The target was a PrtN family pyocin activator from Pseudomonadota: MSISLREAFLDAILDGTLGKGLLVTRQEVIALFPGFSENYKKVFLSNSEMSTATHSPTYKKFTQRVSDGIYRVHPQVLVERLSEREQQLAG

The starting binder was a nanobody, numbered here sequentially rather than by an antibody scheme: QLQLVESGGGLVQAGGSLRLSCTASGSADFMGWFRQGPGKEREFVAVISTSDGTTYYVDSVKGRFTISRDNAKNTLYLQMNSLKSEDTAVYYCAALGRIDGVSRLYWGKGTRVTVSS

Modelled complex:
Amino acid sequence: MSISLREAFLDAILDGTLGKGLLVTRQEVIALFPGFSENYKKVFLSNSEMSTATHSPTYKKFTQRVSDGIYRVHPQVLVERLSEREQQLAG
Amino acid sequence: QLQLVESGGGLVQAGGSLRLSCTASGSADFMGWFRQGPGKEREFVAVISTSDGTTYYVDSVKGRFTISRDNAKNTLYLQMNSLKSEDTAVYYCAALGRIDGVSRLYWGKGTRVTVSS
Repeated sequence: MSISLREAFLDAILDGTLGKGLLVTRQEVIALFPGFSENYKKVFLSNSEMSTATHSPTYKKFTQRVSDGIYRVHPQVLVERLSEREQQLAG
Repeated sequence: QLQLVESGGGLVQAGGSLRLSCTASGSADFMGWFRQGPGKEREFVAVISTSDGTTYYVDSVKGRFTISRDNAKNTLYLQMNSLKSEDTAVYYCAALGRIDGVSRLYWGKGTRVTVSS
């Protein structure tokens, strides 16, 4: 089974191949994940955007738009993904 | 290996203030604070990106807590004002470090904050 774009995206940030700190761009997502449809990649960051009424992410809503095409990823989902990866390695 | 050493925890009256410190032995992409209260899961409190200074806070502390960093001392701070009993927790410093191209999340040992009413 292939991993989801969400998992691939978070892993790329953690592995240092995507983004700068917590900032990522739509163009980076489009460029880095050839196994996913262009339409899905184009809207992934915006479809994952948190409500402006909260600073708490959910599984599906964990980005914040900073400017056109530039998003910040909430650190909580990175911590959660790293914990998942560590648990999988421990087996 | 990234080492994190916290200090500044203690007992404080509700409405009071504390300042937590965390000194890191190396560079990190971001640093932050998490906490675990009695009978609760560990929760995110605040983070600062070391490259651009962007901050995030959990909703329950926004306006009361301020995260900051002294780049020269490689030290992370959490200024906690208007403390409430629900802020009672062990506070952990966390950092996302990179060793040999692999990201790892590093944790300090924690510092206890007790807020009495």

Let's begin with the site. The binder's Y56 lay against target R72, H74 and P75 and hydrogen-bonded to Q64. Binder F30, F34, F44, V47 and L105 covered the helical stretch around target P75 to L82, while binder L96, R98 and S103 met another helix, at target L14 and D15. Plausible as they may sound, the structures and binding effects here were all computed, never measured.

## Design 1: positions 52 and 56

When D to N at position 52 and Y to L at position 56 were modeled, the complex was destabilized. No reliable pose emerged. D52 had made no steady contact, so suspicion fell on the leucine, which lacked tyrosine's ring and its hydrogen bond to target Q64.

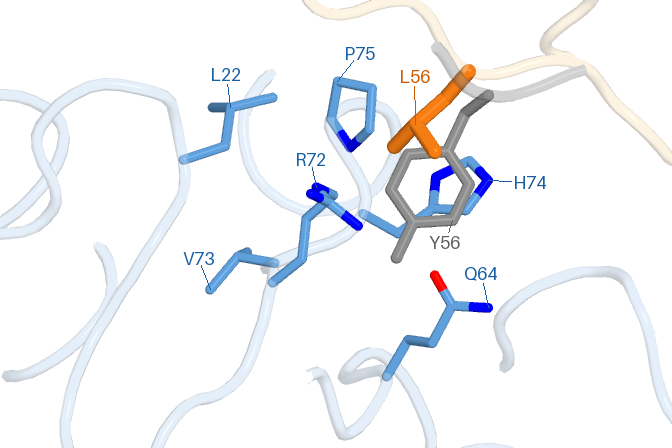
Y to L at position 56 near target Q64, R72 and P75, with the old side chain gray, the new orange and the target's residues blue. Each close-up shows one of several predicted models, with close polar atoms joined by dashes; the text goes by what most predictions agree on, which may be fewer bonds.

## Design 2: positions 49 and 56

Due to S to Q at position 49 and Y to E at position 56, the predicted interaction was undermined. The binder's placement became uncertain. S49 had no steady partner, and a charged glutamate was probably a poor substitute for the ring against target H74 and P75.

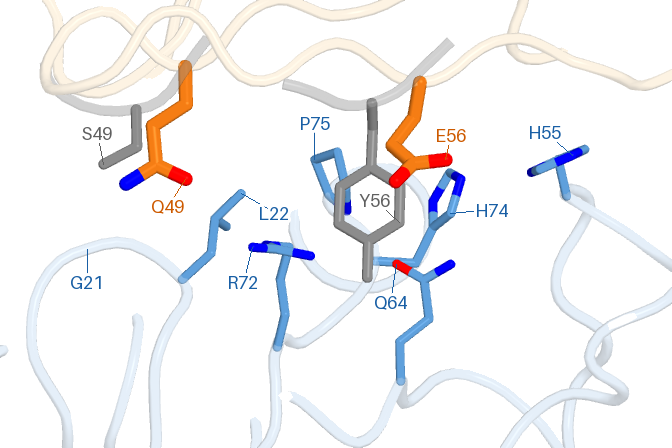
Y to E at position 56 and S to Q at position 49, near target Q64, R72 and P75.

## Design 3: positions 101 and 105

Carrying G to S at position 101 and L to Y at position 105, the binder was expected to attach less firmly. G101 had made no lasting contact, but L105 had rested on target V79 and L82. Tyrosine may have crowded that hydrophobic patch, though there was no dependable structure to check.

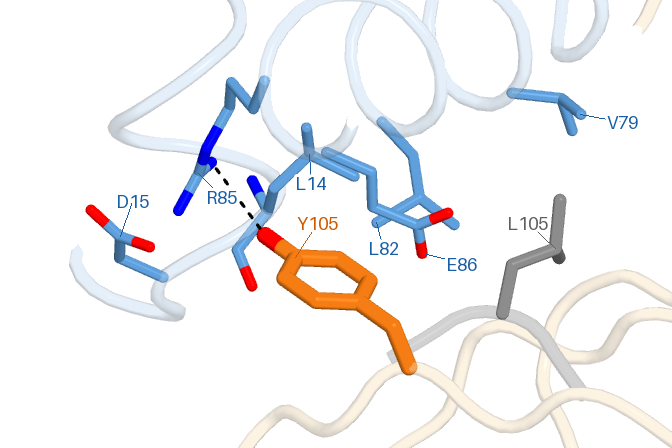
L to Y at position 105, near target V79 and L82.

## Design 4: position 30

With F to Y at position 30, predicted affinity seemed lower than the working design's. F30 had touched target P75, and adding just a hydroxyl left the pose unresolved. Perhaps that polar group found no partner in this arrangement.

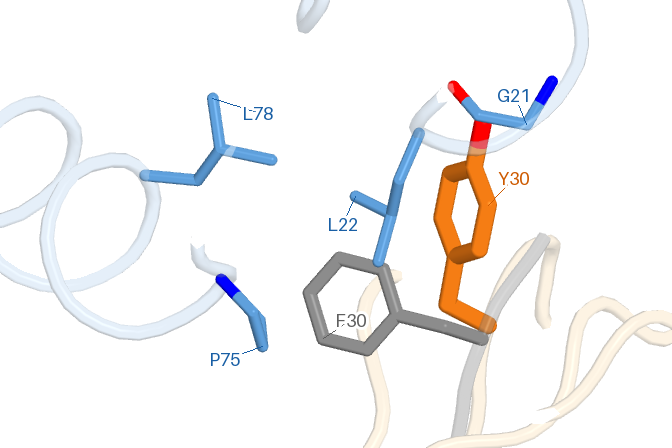
F to Y at position 30, near target L22 and P75.

## Design 5: positions 54, 56 and 101

The changes were T to N at position 54, Y to R at position 56 and G to K at position 101. The computed verdict: destabilizing, with no trustworthy pose. Binder T54 and Y56 had both leaned on target R72, which a new arginine might have repelled.

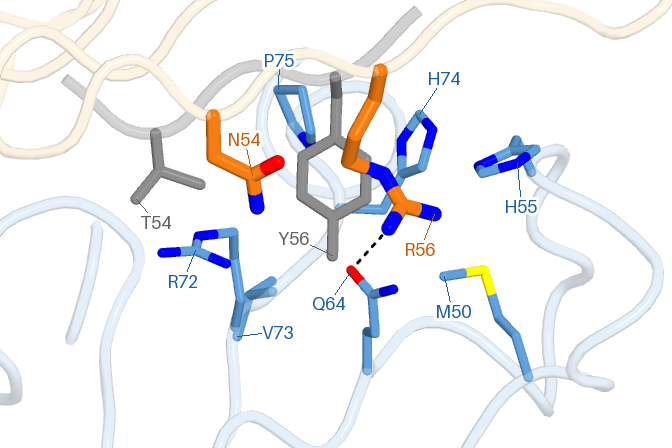
Y to R at position 56 and T to N at position 54, near target Q64 and R72.

## Design 6: position 96

Think of L to F at position 96 as roughly neutral for predicted binding. Both side chains lay against target L14, suggesting that either hydrophobic group could serve. The change was not kept.

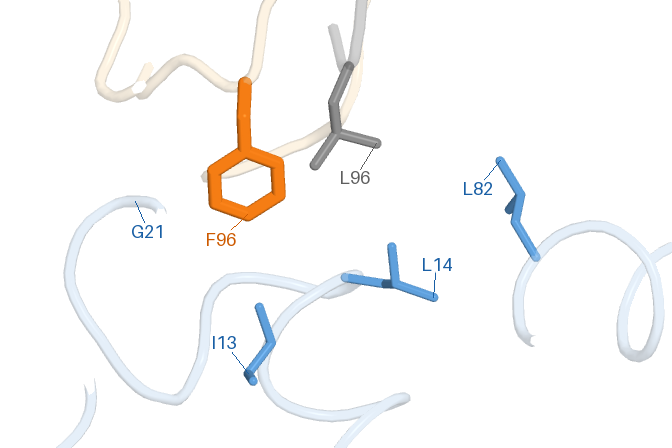
L to F at position 96, near target L14.

## Design 7: positions 54, 98 and 101

When T to E at position 54, R to S at position 98 and G to H at position 101 were modeled, the complex lost stability. Binder T54 had touched target R72, and binder R98 had hydrogen-bonded to the backbone of target L14 and D15. Without a clear new pose, the contacts could not identify the culprit.

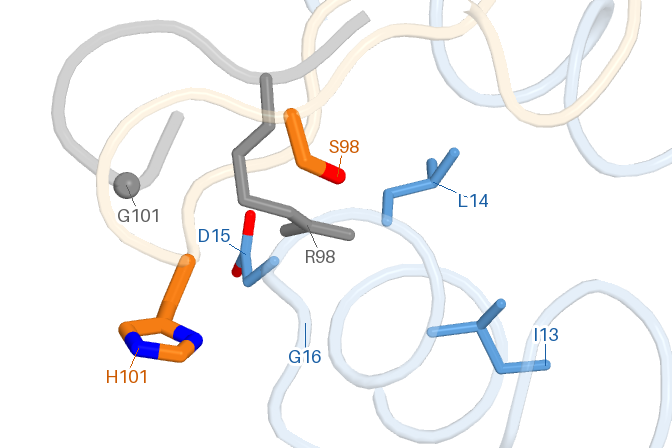
R to S at position 98 and G to H at position 101, near target L14 and D15.

## Design 8: positions 52, 54 and 103

Due to D to S at position 52, T to D at position 54 and S to E at position 103, the modeled interaction weakened. No settled pose appeared. S103 had hydrogen-bonded to the backbone of target L14, and a longer, negative glutamate may have been unwelcome beside target D15.

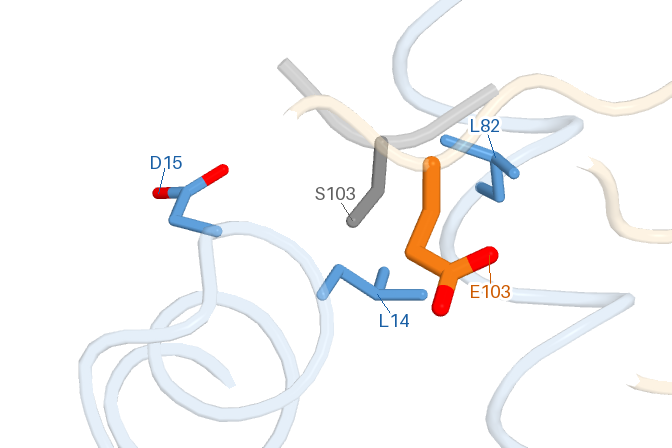
S to E at position 103, near target L14 and D15.

## Design 9: positions 96 and 98

Carrying L to F at position 96 and R to S at position 98, the binder was predicted to attach about as firmly as before. F96 still touched target L14, while S98 gave up arginine's hydrogen bonds, which were apparently dispensable. Neither change was adopted here.

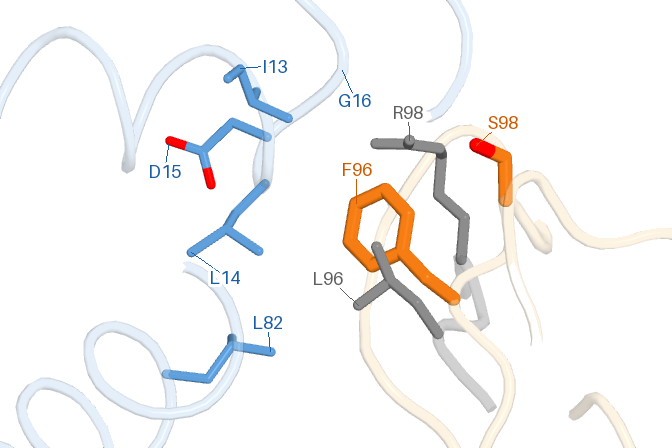
L to F at position 96 and R to S at position 98, near target L14 and D15.

## Design 10: position 30

With F to D at position 30, computed affinity appeared lower than the working design's. The binder could not be placed with confidence. A short, charged aspartate presumably could not replace a ring against the nonpolar P75 of the target.

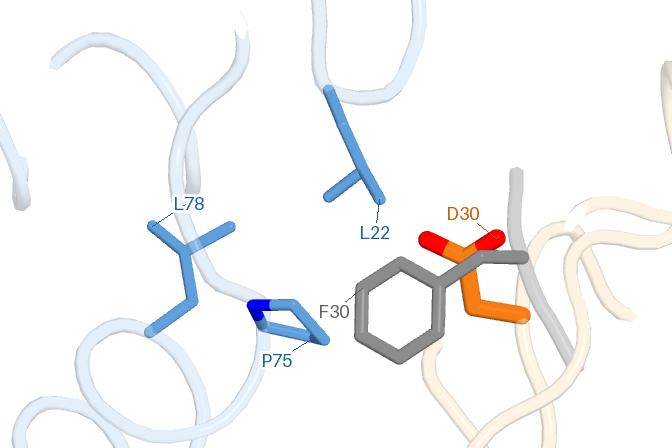
F to D at position 30, near target L22, P75 and L78.

## Design 11: positions 52, 98 and 101

Next came D to F at position 52, R to M at position 98 and G to Y at position 101. The predicted verdict: destabilizing. Methionine could not reproduce arginine's bonds to the target backbone, but design 9 had tolerated their loss, and the uncertain pose offered no explanation.

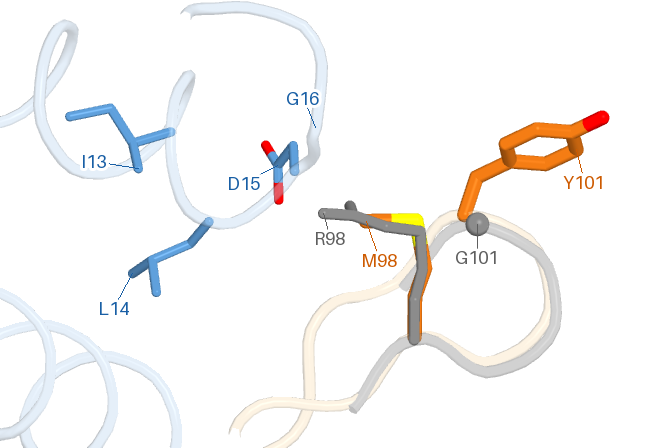
R to M at position 98 and G to Y at position 101, laid onto the earlier pose near target L14 and D15.

## Design 12: positions 49 and 98

Think of S to N at position 49 with R to Q at position 98 as a downgrade to predicted binding. Of the two, only R98 had steadily touched the target. No convincing pose emerged, and the cause stayed unclear.

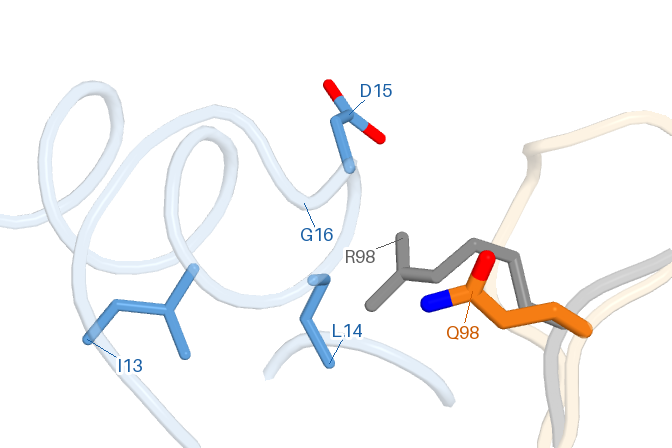
R to Q at position 98, laid onto the earlier pose near target L14 and D15.

## Design 13: positions 30, 47 and 56

When F to T at position 30, V to R at position 47 and Y to H at position 56 were modeled, the complex was destabilized. Its geometry became doubtful. All three original residues had touched target P75, which probably suited their more polar replacements poorly. The starting nanobody remained the working design.

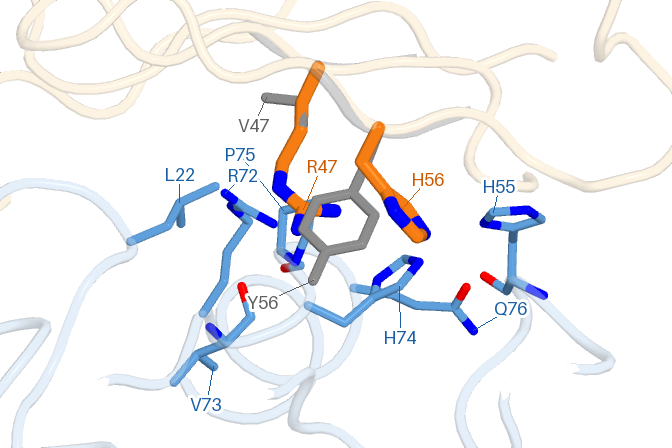
Y to H at position 56 and V to R at position 47, laid onto the earlier pose near target H74 and P75.

## Design 14: position 103

Due to S to G at position 103, the predicted interaction was greatly reinforced. Serine had touched target L14 and bonded to its backbone; glycine made a backbone-to-backbone hydrogen bond there. Binder T54 and Y56 gained hydrogen bonds to target R72, and Y56 reached target H55, although L105 lost target L82. Glycine's small size and flexibility may have let the binder settle better. This became the working design.

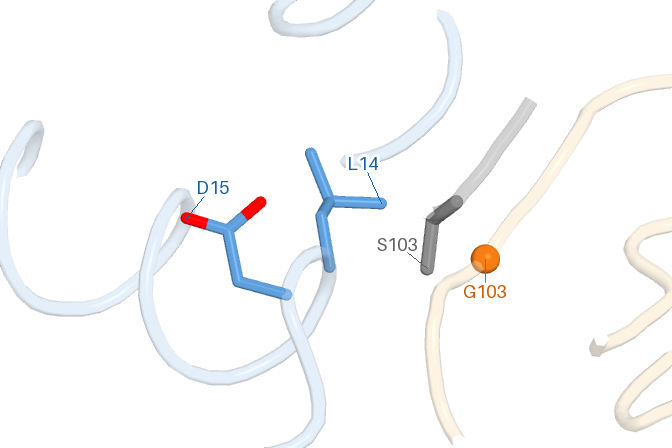
S to G at position 103, near target L14 and D15.

## Design 15: positions 30 and 56

Carrying F to Y at position 30 and Y to V at position 56, the binder was expected to attach far less firmly. No reliable pose remained, and both changes were dropped. In the working design, F30 touched target L22, P75 and V79, while Y56 spanned target H55, Q64, R72, H74 and P75. Valine, short and unable to hydrogen-bond through its side chain, likely contributed to the loss.

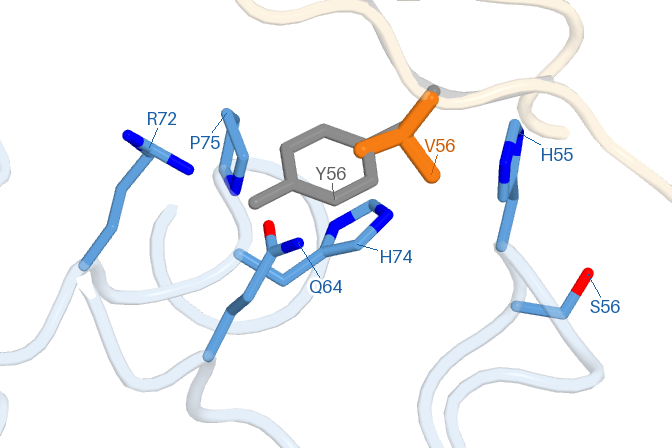
Y to V at position 56, laid onto the earlier pose near target Q64 and R72.

## Design 16: positions 29 and 98

With D to R at position 29 and R to S at position 98, predicted affinity seemed higher than the working design's. D29 had touched target G21. R29 lay along target L14 and G16 and took over R98's hydrogen bond, by then to the backbone of target I13, while S98 only grazed target L14 and D15.

The pose shifted: binder F30 traded target P75 and V79 for I13, G21 and L78, and binder F44 stopped packing against target Q76. Arginine's reach may have helped, though neither change was tested alone. Both were carried forward.

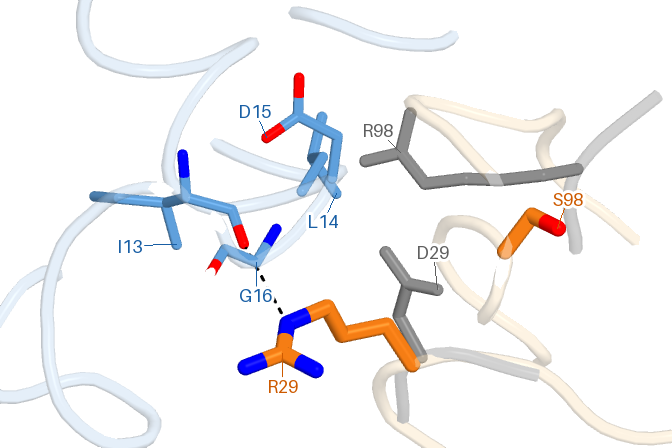
D to R at position 29 and R to S at position 98, near target I13 to G16, with the old binder laid onto the new pose.

## Design 17: positions 30, 96 and 103

The changes were F to Y at position 30, L to F at position 96 and G to S at position 103. The computed verdict: stabilizing, and all were kept.

Y30 retained the ring's contacts and added a hydrogen bond to the backbone of target G21. L96 had touched target V79 and L82, whereas F96 met L78 and V79. G103 had only brushed target L82 and R85, but S103 hydrogen-bonded to target D15 and the L14 backbone. Binder S98 also gained a backbone bond with target L14 and contact with D15, while R29 lost target L14. The shifted pose may explain why tyrosine and serine now fitted, but no single change could be credited.

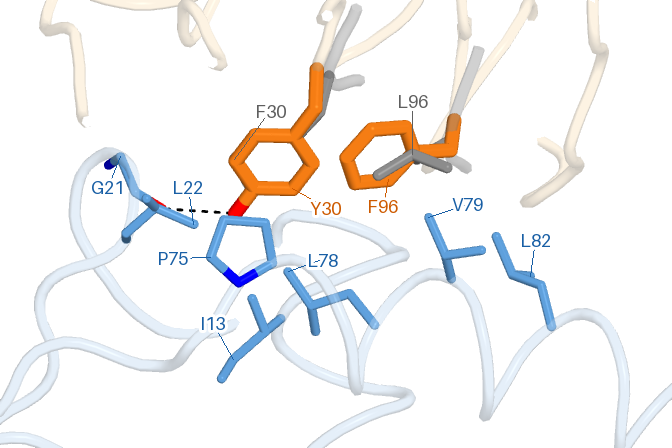
F to Y at position 30 and L to F at position 96, near target G21, L78 and V79.

## What the target wanted

Design 17 was the best overall, predicted to bind far better than the start, with a confidently modeled interface: QLQLVESGGGLVQAGGSLRLSCTASGSARYMGWFRQGPGKEREFVAVISTSDGTTYYVDSVKGRFTISRDNAKNTLYLQMNSLKSEDTAVYYCAAFGSIDGVSRLYWGKGTRVTVSS

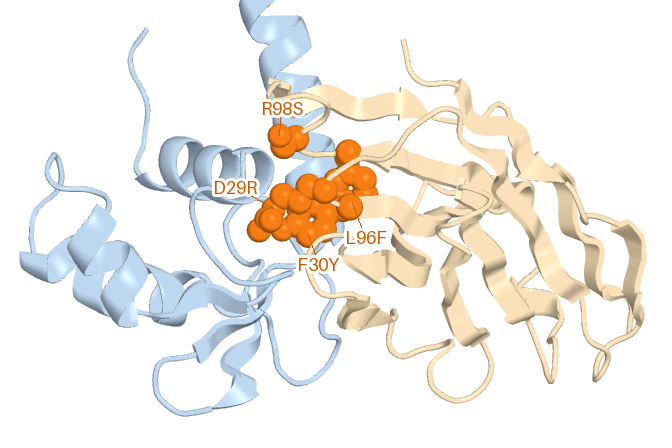
The final complex, with the target pale blue, the binder pale orange and side chains differing from the start as orange spheres.

So what should you take away? The predictions favored tyrosine at binder position 56, covering target R72 and P75 and bonding to Q64. They favored a ring at position 30, with tyrosine succeeding only in the shifted pose, and hydrophobic F34, F44, F96, L105 and W107 along target H74 to L82. Around target I13 to D15, they favored backbone hydrogen bonds, supplied by a long arginine at binder position 29 and small residues at 98 and 103.

They argued against aspartate at 30 and, from combined changes only, against replacing Y56 or placing glutamate at 103 or tyrosine at 105.